# Sequence changes at a nanobody interface with 5-carboxymethyl-2-hydroxymuconate isomerase

The target was 5-carboxymethyl-2-hydroxymuconate isomerase, and the binder was a nanobody. Both chains are numbered sequentially from their first residue shown.

Target sequence: MPHLSLEYSANLRGKVDFTELCLKLRDAVLGTGLFEIGAIRVRAFEASAWAVADALPENGFVDMSFRIGKGRSQEEKKRAGEAIFSTATNAMSRLLETQNFALSLEIREIESTLSWKKNAMHDRLRKQ

Starting binder sequence: QVQLVETGGGLVQPGGSLKLSCAASGSIFKIFLMGWYRQAPGKQRELVATMSNDGFSFSEDSVKGRFTISRDNAKNTVYLQMNSLKPEDTAVYYCNALALGKYVKQYWGQGTQVTVSS

Structure prediction before any mutation:
């Protein structure tokens, strides 16, 4: 069940099209071949209040958290992280050229005995 | 339009092997992922294995170590080598392809029957 969540500072409005970024990141996750299409969810959350580094108003961030089920090798997880991070760095290259932007990604595995799911998109996409 | 044609199904004894093929034709330039699903009688279709354009593969736990997906880019064909077959592997096997776009487009083959029985 791959969940990719982005948290970003509100001062990035108009500098990043987060809807388009979510679509590109969904494509990157899918393109790894590690996850079934119906399971992928990508979303972005705007931080309305933030303090980054020395607190200059121009400082901004995008933090990415990728939650997945168990069963992938360390190499497979690294490949997924590299695909996601490369897609993000390419989309936000102008911000990364500044001295005021932080980008991060981490991967966490979900405890399998503490996960509950009903996902009608699996049924629909598997029968198309 | 993309067409997918599966071949290679059949009847085999437990412990045997089969190799499935799926040839893609048509507007294939946007395809970025190909793979195999299977559907046993009375069950939902399930993912078996995938292969990306870059040559990376993934297999579900139930077939890992027994099934191997591979690709011939020149022929636009993916293969599923199935070894150590078990009666539980009996199913219709479907080729699947995903094409890039704002909305991912999905294509299916007609399926090929694999039966593992004494």
């Amino acid at each position: 069940m791959p969940h990719l969540s982005l948290e970003y500072s509100a001062n990035l409005r108009g500098k990043v099209d987060f809807t388009e970024l979510c679509l590109k990141l969904r494509d990157a996750v899918l393109g790894t071949g590690l996850f079934e299409i119906g399971a992928i969810r990508v979303r972005a959350f705007e931080a309305s209040a933030w303090a980054v580094a020395d607190a200059l108003p121009e400082n901004g961030f995008v933090d990415m958290s990728f939650r997945i089920g168990k069963g992938r090798s360390q190499e497979e997880k690294k490949r997924a992280g590299e695909a996601i991070f490369s897609t993000a760095t390419n989309a936000m290259s102008r911000l990364l050229e500044t001295q005021n932007f932080a980008l991060s990604l981490e991967i966490r595995e979900i405890e399998s005995t503490l996960s509950w799911k009903k996902n009608a998109m699996h049924d629909r996409l598997r029968k198309q | 339009q993309v067409q997918l044609v599966e071949t290679g199904g059949g009847l085999v004894q437990p412990g045997g092997s089969l190799k499935l093929s799926c040839a893609a034709s048509g507007s294939i330039f946007k395809i970025f992922l190909m793979g195999w699903y299977r559907q046993a009688p009375g069950k939902q279709r399930e993912l078996v294995a995938t292969m990306s354009n870059d040559g990376f593969s993934f297999s579900e736990d139930s077939v890992k170590g027994r099934f191997t997906i591979s690709r011939d880019n020149a022929k636009n064909t993916v293969y599923l080598q199935m070894n150590s077959l078990k009666p539980e592997d009996t199913a219709v096997y479907y080729c699947n392809a995903l094409a890039l776009g704002k909305y991912v487009k999905q294509y299916w083959g007609q399926g090929t029957q694999v039966t593992v029985s004494s």

The structures, and the effect of every sequence change, were computed with a structure prediction model and judged by its confidence in the interface; nothing was measured.

## The three binding loops in turn

The first step made the substitution F58Y, late in the binder's CDR2, and it outperformed the starting design in silico. Phe58 had rested against the target's Leu34 and Arg72. Tyr58 kept the contact with Leu34 but not the one with Arg72, while the binder's Phe56 gained a contact with Leu34. A plausible reason is that tyrosine keeps the aromatic ring while its hydroxyl suits a partly polar setting. The design carrying Tyr58 became the baseline.

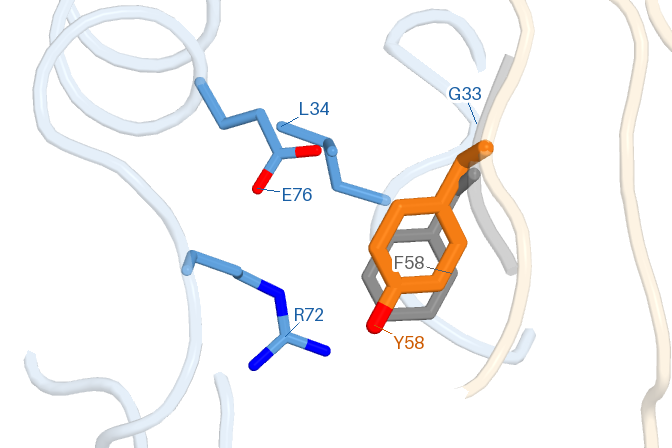
Close-up of F58Y with the old side chain in gray, the new one in orange and the target's Gly33, Leu34, Arg72 and Glu76 in blue. The close-ups each come from a single predicted structure, whose polar contacts are dashed; the discussion ignores those that don't recur across predictions.

The next step turned to CDR3 with the substitution Q106Y, and computed binding went down sharply. In the baseline, the side chain of Gln106 hydrogen-bonded to the backbone of the target's Leu125. The model could not place Tyr106 reliably, so no replacement contact can be described. Tyrosine is larger than glutamine and lacks its amide group, which may be why it could not take over this role. Gln106 was retained.

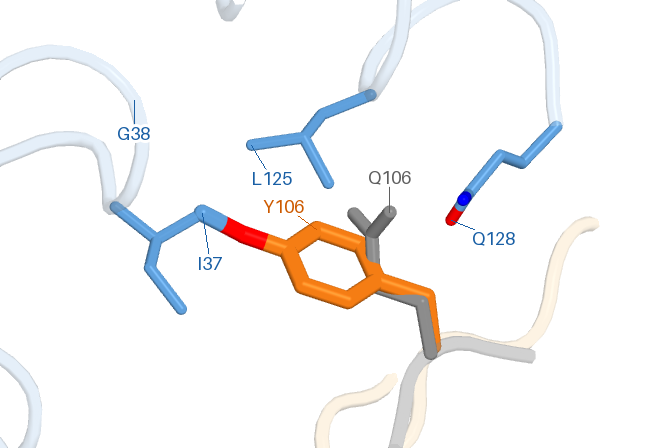
Close-up of Q106Y with the target's Ile37, Gly38, Leu125 and Gln128.

In CDR1, the substitution F32Q was tried, and computed binding went up. Phe32 had touched the target's Leu30 and Gly31, whereas Gln32 made no lasting contact with the target. Elsewhere, the binder's Leu33 gained a contact with Leu30, and Leu100 with Asp27 and Leu30. The improvement therefore did not come from a new bond at position 32; perhaps a polar side chain was simply better suited to a place with so little to hold. Gln32 joined Tyr58 in the new baseline.

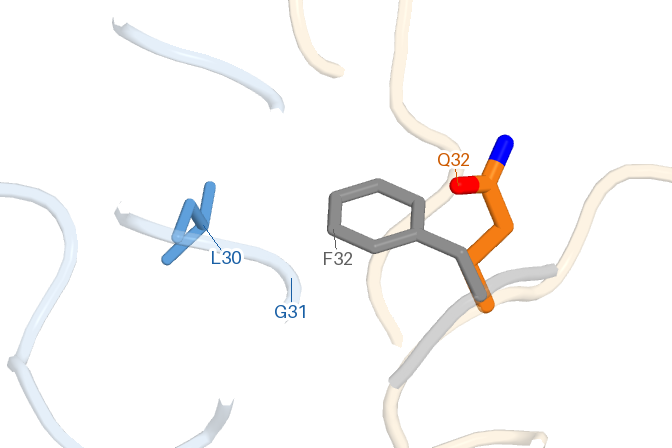
Close-up of F32Q with the target's Leu30 and Gly31.

## The CDR2 residues facing Arg79

The substitution S52D placed a negative charge in CDR2, and the variant strongly underperformed the baseline in silico. Ser52 had hydrogen-bonded to the target's Arg79, and Asp52 formed a salt bridge with the same residue. Three contacts disappeared elsewhere: Leu33 with Leu30, Tyr37 with Glu36, and Phe56 with Leu34. The added charge pair evidently did not make up for whatever was disturbed, possibly because position 52 favors a small, uncharged side chain. Ser52 stayed.

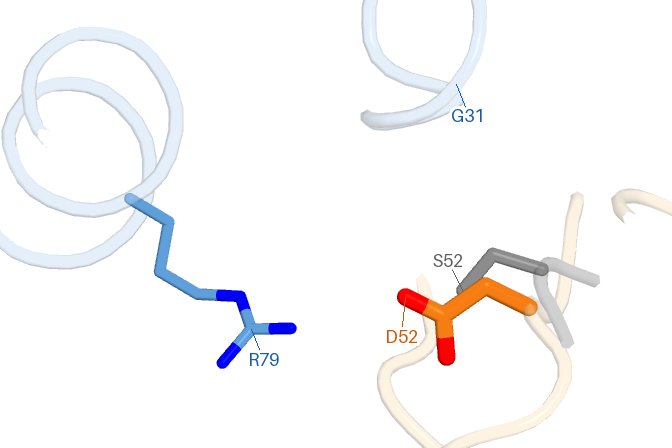
Close-up of S52D with the target's Gly31 and Arg79.

Two residues further along the loop, the substitution D54E preserved the charge but lengthened the side chain, and computed binding fell steeply. Asp54 had formed a salt bridge with the target's Arg79; Glu54 held no stable contact. Ser52 also lost its hydrogen bond to Arg79, while Phe56 lost Leu34 and Tyr58 exchanged Glu76 for Arg72. Since the charge was unchanged, the extra length of glutamate is the likelier problem. The baseline kept Asp54.

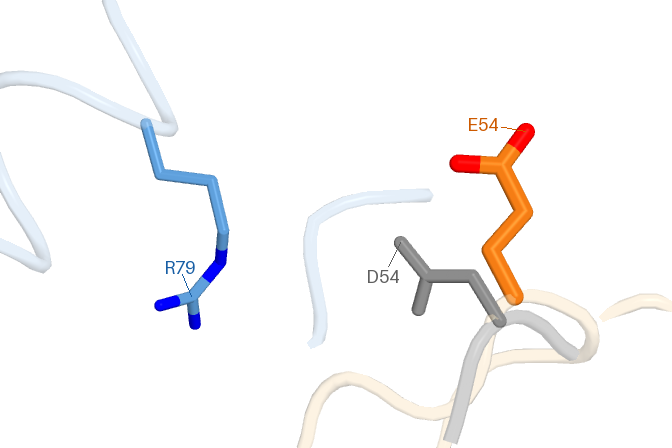
Close-up of D54E with the target's Arg79.

## CDR3 and the neighboring edge of CDR2

Two adjacent CDR3 substitutions, L100A and G101K, were made together, and the pair did far worse than the baseline in silico. Leu100 had lain against the target's Asp27 and Leu30, but Ala100 kept only a marginal contact with Asp27. The backbone of Gly101 had hydrogen-bonded to Arg26 and Asp27, and Lys101 was left with only slight contact with either. Alanine offers less hydrophobic surface than leucine, which may have contributed, but the two effects cannot be separated. Both original residues remained.

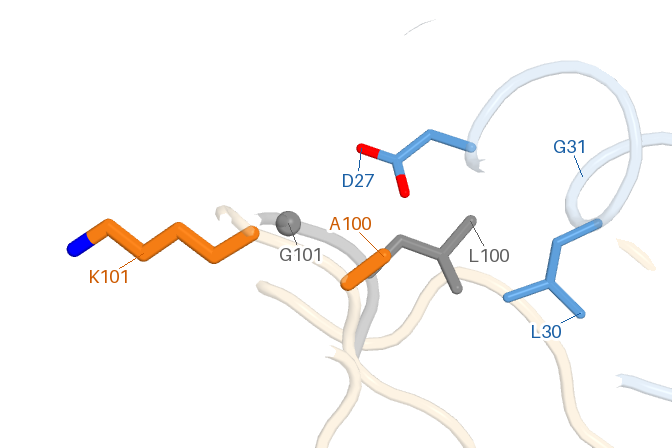
Close-up of L100A and G101K with the target's Asp27, Leu30 and Gly31.

The substitution Y58D revisited the CDR2 position changed in the first step, and computed binding dropped by a wide margin. Tyr58 had contacted the target's Leu34 and Glu76. Asp58 still reached Leu34, but its negative charge now lay close to that of Glu76. The contacts of Ser52 and Asp54 with Arg79 vanished, as did that of Phe56 with Leu34. Repulsion between like charges, together with the loss of the aromatic ring, offers a reasonable explanation. Tyr58 was kept.

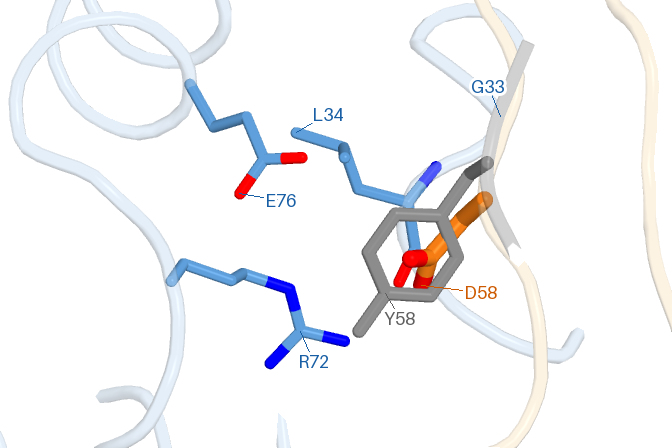
Close-up of Y58D with the target's Gly33, Leu34, Arg72 and Glu76.

The next step combined D54E in CDR2 with V104Y in CDR3, and the double variant greatly underperformed the baseline in silico. Asp54 had been paired with the target's Arg79, and Val104 had sat against Leu30 and Ile37. Neither new side chain was placed reliably. D54E had already been harmful alone, so the separate effect of V104Y is unknown, although tyrosine's bulk might be hard to fit where valine had been. Both substitutions were dropped.

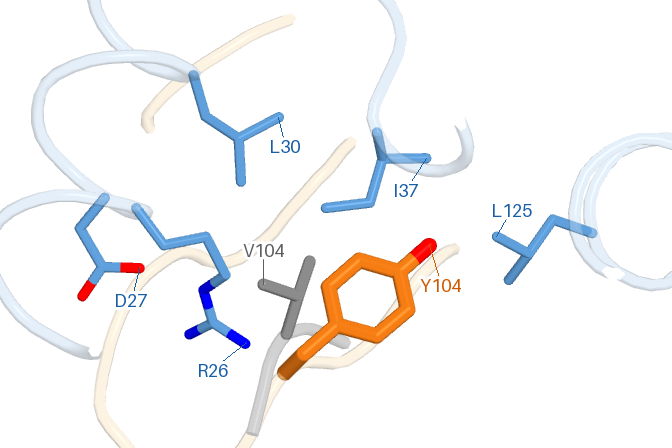
Close-up of V104Y with the target's Arg26, Asp27, Leu30, Ile37 and Leu125.

At another CDR3 position, the substitution K102Y sent computed binding down heavily. The residue's own contacts do not explain this: both Lys102 and Tyr102 touched the target's Leu23 and hydrogen-bonded through their backbone to Arg26. The visible losses were in CDR2, where Ser52 and Asp54 let go of Arg79 and Phe56 of Leu34. Thr50 gained Gly33 and Tyr58 gained Arg72, without rescuing the result. Lys102 stayed in the baseline.

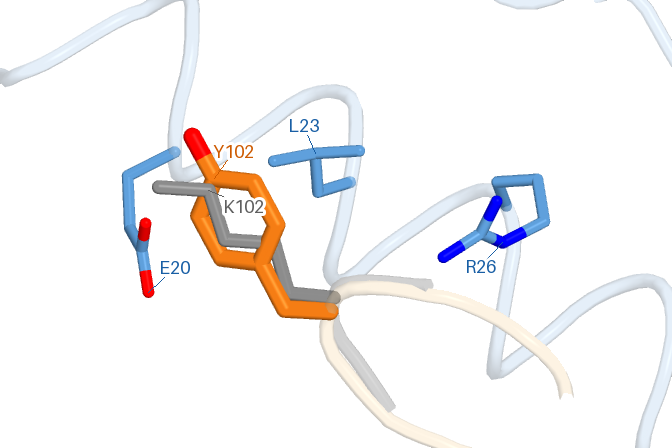
Close-up of K102Y with the target's Glu20, Leu23 and Arg26.

## Phe56 and the small residue at position 52

The substitution F56M replaced an aromatic side chain in CDR2 with a flexible one, and the variant fell far short of the baseline in silico. Phe56 had contacted the target's Leu34, Glu76 and Arg79; Met56 retained Leu34 and Arg79 but lost Glu76. Ser52 no longer hydrogen-bonded to Arg79, and Tyr58 exchanged Glu76 for Arg72. Methionine is hydrophobic too, so the flat, rigid ring of phenylalanine may be what mattered. Phe56 remained.

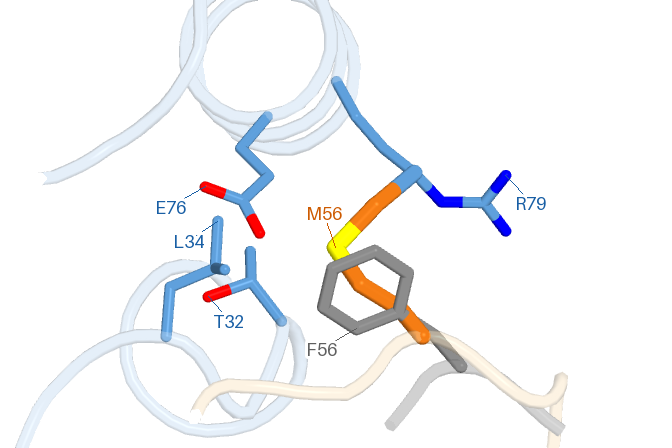
Close-up of F56M with the target's Thr32, Leu34, Glu76 and Arg79.

F56L was then paired with G101D in CDR3, and again computed binding went down by a large amount. Leu56 touched only the target's Arg79, having lost Leu34 and Glu76. Asp101 kept no stable contact, whereas the backbone of Gly101 had hydrogen-bonded to Arg26 and Asp27. Both Ser52 and Asp54 also lost Arg79, and Tyr58 lost Glu76. Leucine lacks the aromatic ring, and aspartate brings a negative charge near Asp27; either could have hurt, and the step does not show which did. The baseline was unchanged.

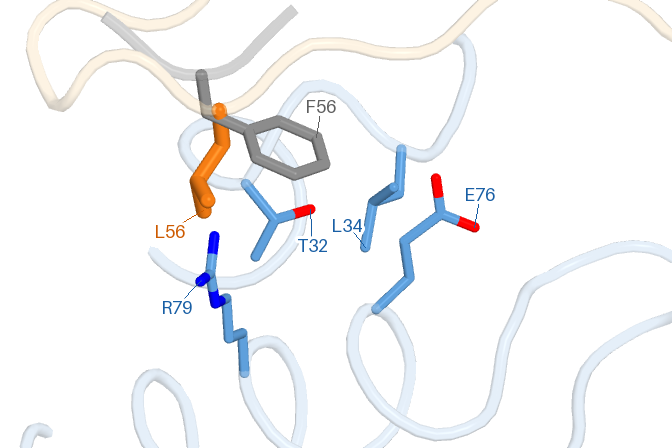
Close-up of F56L with the target's Thr32, Leu34, Glu76 and Arg79.

The following step joined S52Q in CDR2 to Q106M in CDR3, and the combination markedly underperformed the baseline in silico. Gln52 kept the hydrogen bond to the target's Arg79 and added contacts with Thr32, including a hydrogen bond to its backbone. Met106 gave up the hydrogen bond to Leu125's backbone and touched Ile37 instead. Leu33 lost Leu30, Tyr37 lost Glu36, and Phe56 exchanged Leu34 for Glu75. Methionine cannot replace glutamine's side-chain hydrogen bond, but the pair alone leaves the blame undivided.

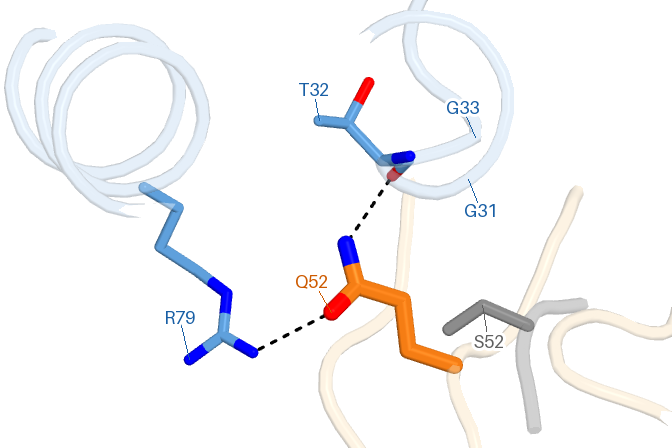
Close-up of S52Q with the target's Gly31, Thr32, Gly33 and Arg79.

S52Q was next tested by itself, and it too brought a large fall in computed binding. Gln52 hydrogen-bonded to Arg79 and to the backbone of the target's Gly31 and Thr32, more bonds than Ser52 had made. Yet Leu33 again lost Leu30, Tyr37 lost Glu36, and Phe56 lost Leu34. The larger side chain may have cost more than its bonds returned. S52Q was thus harmful without Q106M, whose own effect remained unresolved. Ser52 was retained.

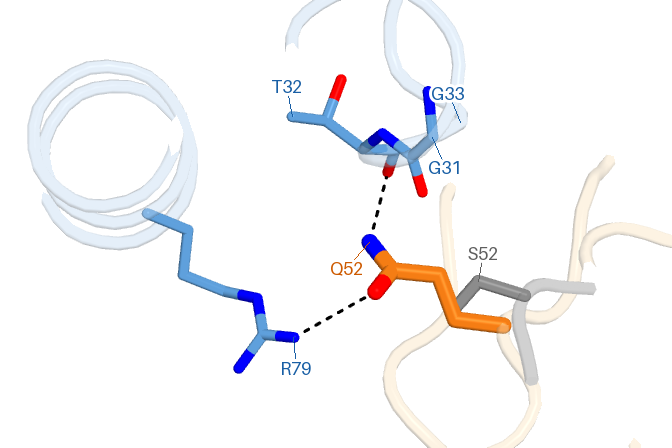
Close-up of S52Q, tested alone, with the target's Gly31, Thr32, Gly33 and Arg79.

## The glycine-lined surface beneath CDR1 and CDR2

Two substitutions, L33V in CDR1 and S52A in CDR2, were introduced together, and the pair outperformed the baseline in silico. Leu33 had touched the target's Leu30 and Gly33; Val33 touched Gly31 and Gly33. Ala52 gave up the hydrogen bond to Arg79 and only grazed Gly31, Thr32 and Arg79. Thr50 gained Gly33, while Phe56 exchanged Leu34 for Glu75 and Leu98 lost Leu30. Smaller side chains may suit this close surface, although the credit cannot be divided. Val33 and Ala52 entered the baseline alongside Gln32 and Tyr58.

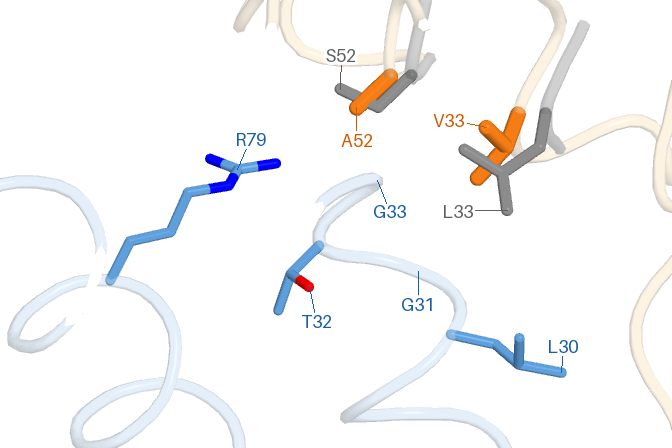
Close-up of L33V and S52A with the target's Leu30, Gly31, Thr32, Gly33 and Arg79.

The substitution T50V exchanged a hydroxyl for a methyl group in CDR2, and computed binding went down severely. Thr50 had both touched the target's Gly33 and hydrogen-bonded to its backbone; Val50 kept only the touch. In the framework, Tyr37 and Leu47 lost Glu36, and Gln44 lost Asp123. Phe56 regained Leu34, and Trp108 gained a hydrogen bond to Leu125's backbone, but neither compensated. Valine's inability to make the side-chain hydrogen bond is the simplest explanation. Thr50 stayed.

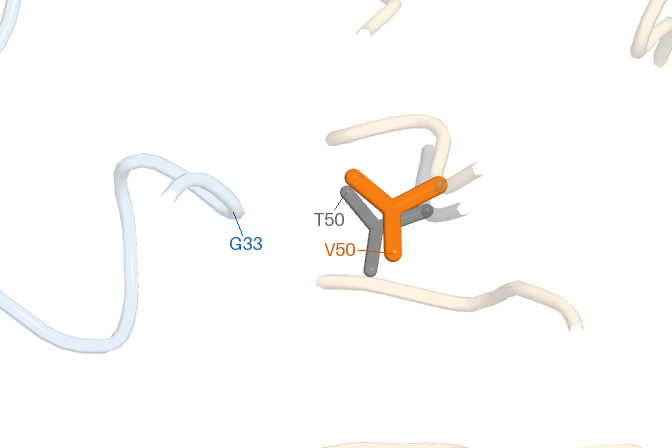
Close-up of T50V with the target's Gly33.

At the same position, the substitution T50S kept the hydroxyl but removed the methyl group, and the variant underperformed the baseline in silico, by a smaller margin than T50V. Ser50 preserved the hydrogen bond to the backbone of the target's Gly33 but lost the packing contact. Tyr37 and Leu47 again lost Glu36, and Trp108 again gained Leu125's backbone. Threonine's methyl group thus seems to contribute alongside its hydroxyl. The baseline kept Thr50.

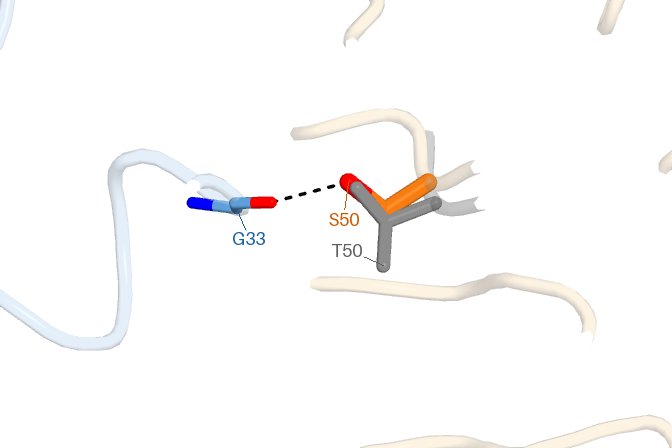
Close-up of T50S with the target's Gly33.

## CDR2 against Glu75, Glu76 and Arg79

D54E and F56E were made together in CDR2, and computed binding again went down greatly. Asp54 had formed a salt bridge with the target's Arg79, which Glu54 did not keep. Glu56 formed one instead, but Phe56's contacts with Glu75 and Glu76 were gone. Thr50 lost Gly33, Gln44 lost Arg126 and Tyr58 lost Glu76, while Tyr37 gained Arg126 and Leu98 gained Leu30. A negative charge at position 56 is a doubtful match for two nearby glutamates, though D54E had been harmful on an earlier baseline and F56E was not isolated. Neither was adopted.

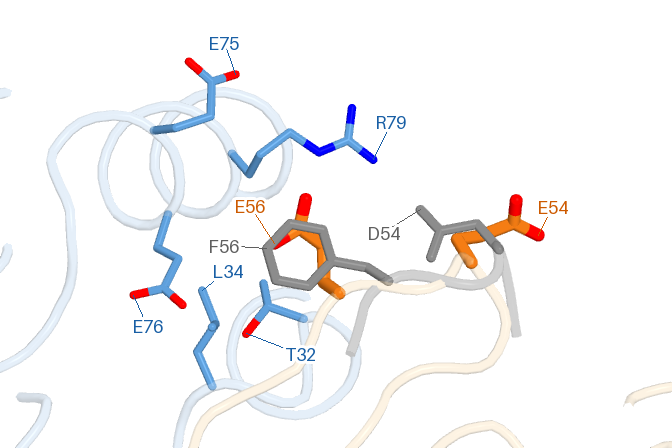
Close-up of F56E and D54E with the target's Thr32, Leu34, Glu75, Glu76 and Arg79.

The best design overall was therefore the baseline carrying F32Q, L33V, S52A and F58Y, which far outperformed the starting design in silico.

Final binder sequence: QVQLVETGGGLVQPGGSLKLSCAASGSIFKIQVMGWYRQAPGKQRELVATMANDGFSYSEDSVKGRFTISRDNAKNTVYLQMNSLKPEDTAVYYCNALALGKYVKQYWGQGTQVTVSS

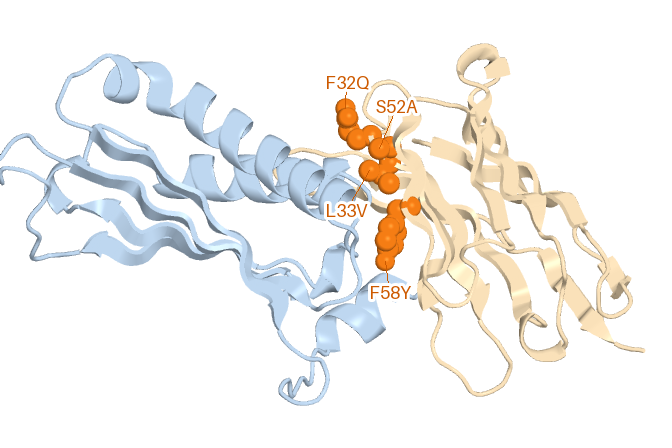
The whole final complex, with the target in pale blue, the binder in pale orange and the side chains that differ from the start shown as orange spheres.

## What this target wants from a binder

The predictions favor a CDR2 in which each side chain has a distinct role. Position 50 wants threonine, whose hydroxyl and methyl group both appeared useful against the target's Gly33. Position 52 wants a small, uncharged residue: aspartate and glutamine kept or added bonds yet did far worse, while alanine was accepted alongside L33V. Position 54 wants aspartate for Arg79, not the longer glutamate. Position 56 favors phenylalanine beside Glu75, Glu76 and Arg79, with the clearest evidence coming from F56M. Position 58 favors tyrosine near Leu34 and Glu76, and a negative charge there should be avoided.

In CDR1, glutamine was preferred to phenylalanine at position 32, and valine at 33 was favorable in combination with Ala52. In CDR3, the predictions support keeping Gln106 for Leu125's backbone, and Lys102, for reasons its contacts do not reveal. Leu100, Gly101 and Val104 also touch the target in the final model, near Arg26, Asp27, Leu30 and Ile37. They are best left alone, though their substitutions were tested only in combination. The framework residues Tyr37, Gln44, Arg45, Leu47 and Trp108 add contacts around Glu36 and the stretch from Asp123 to Gln128, but were never varied.

More broadly, an added bond was no guarantee of better computed binding. The predictions favor small residues close to the glycines, aromatic rings at positions 56 and 58, and negative charge placed to meet Arg79 without crowding Glu75 and Glu76.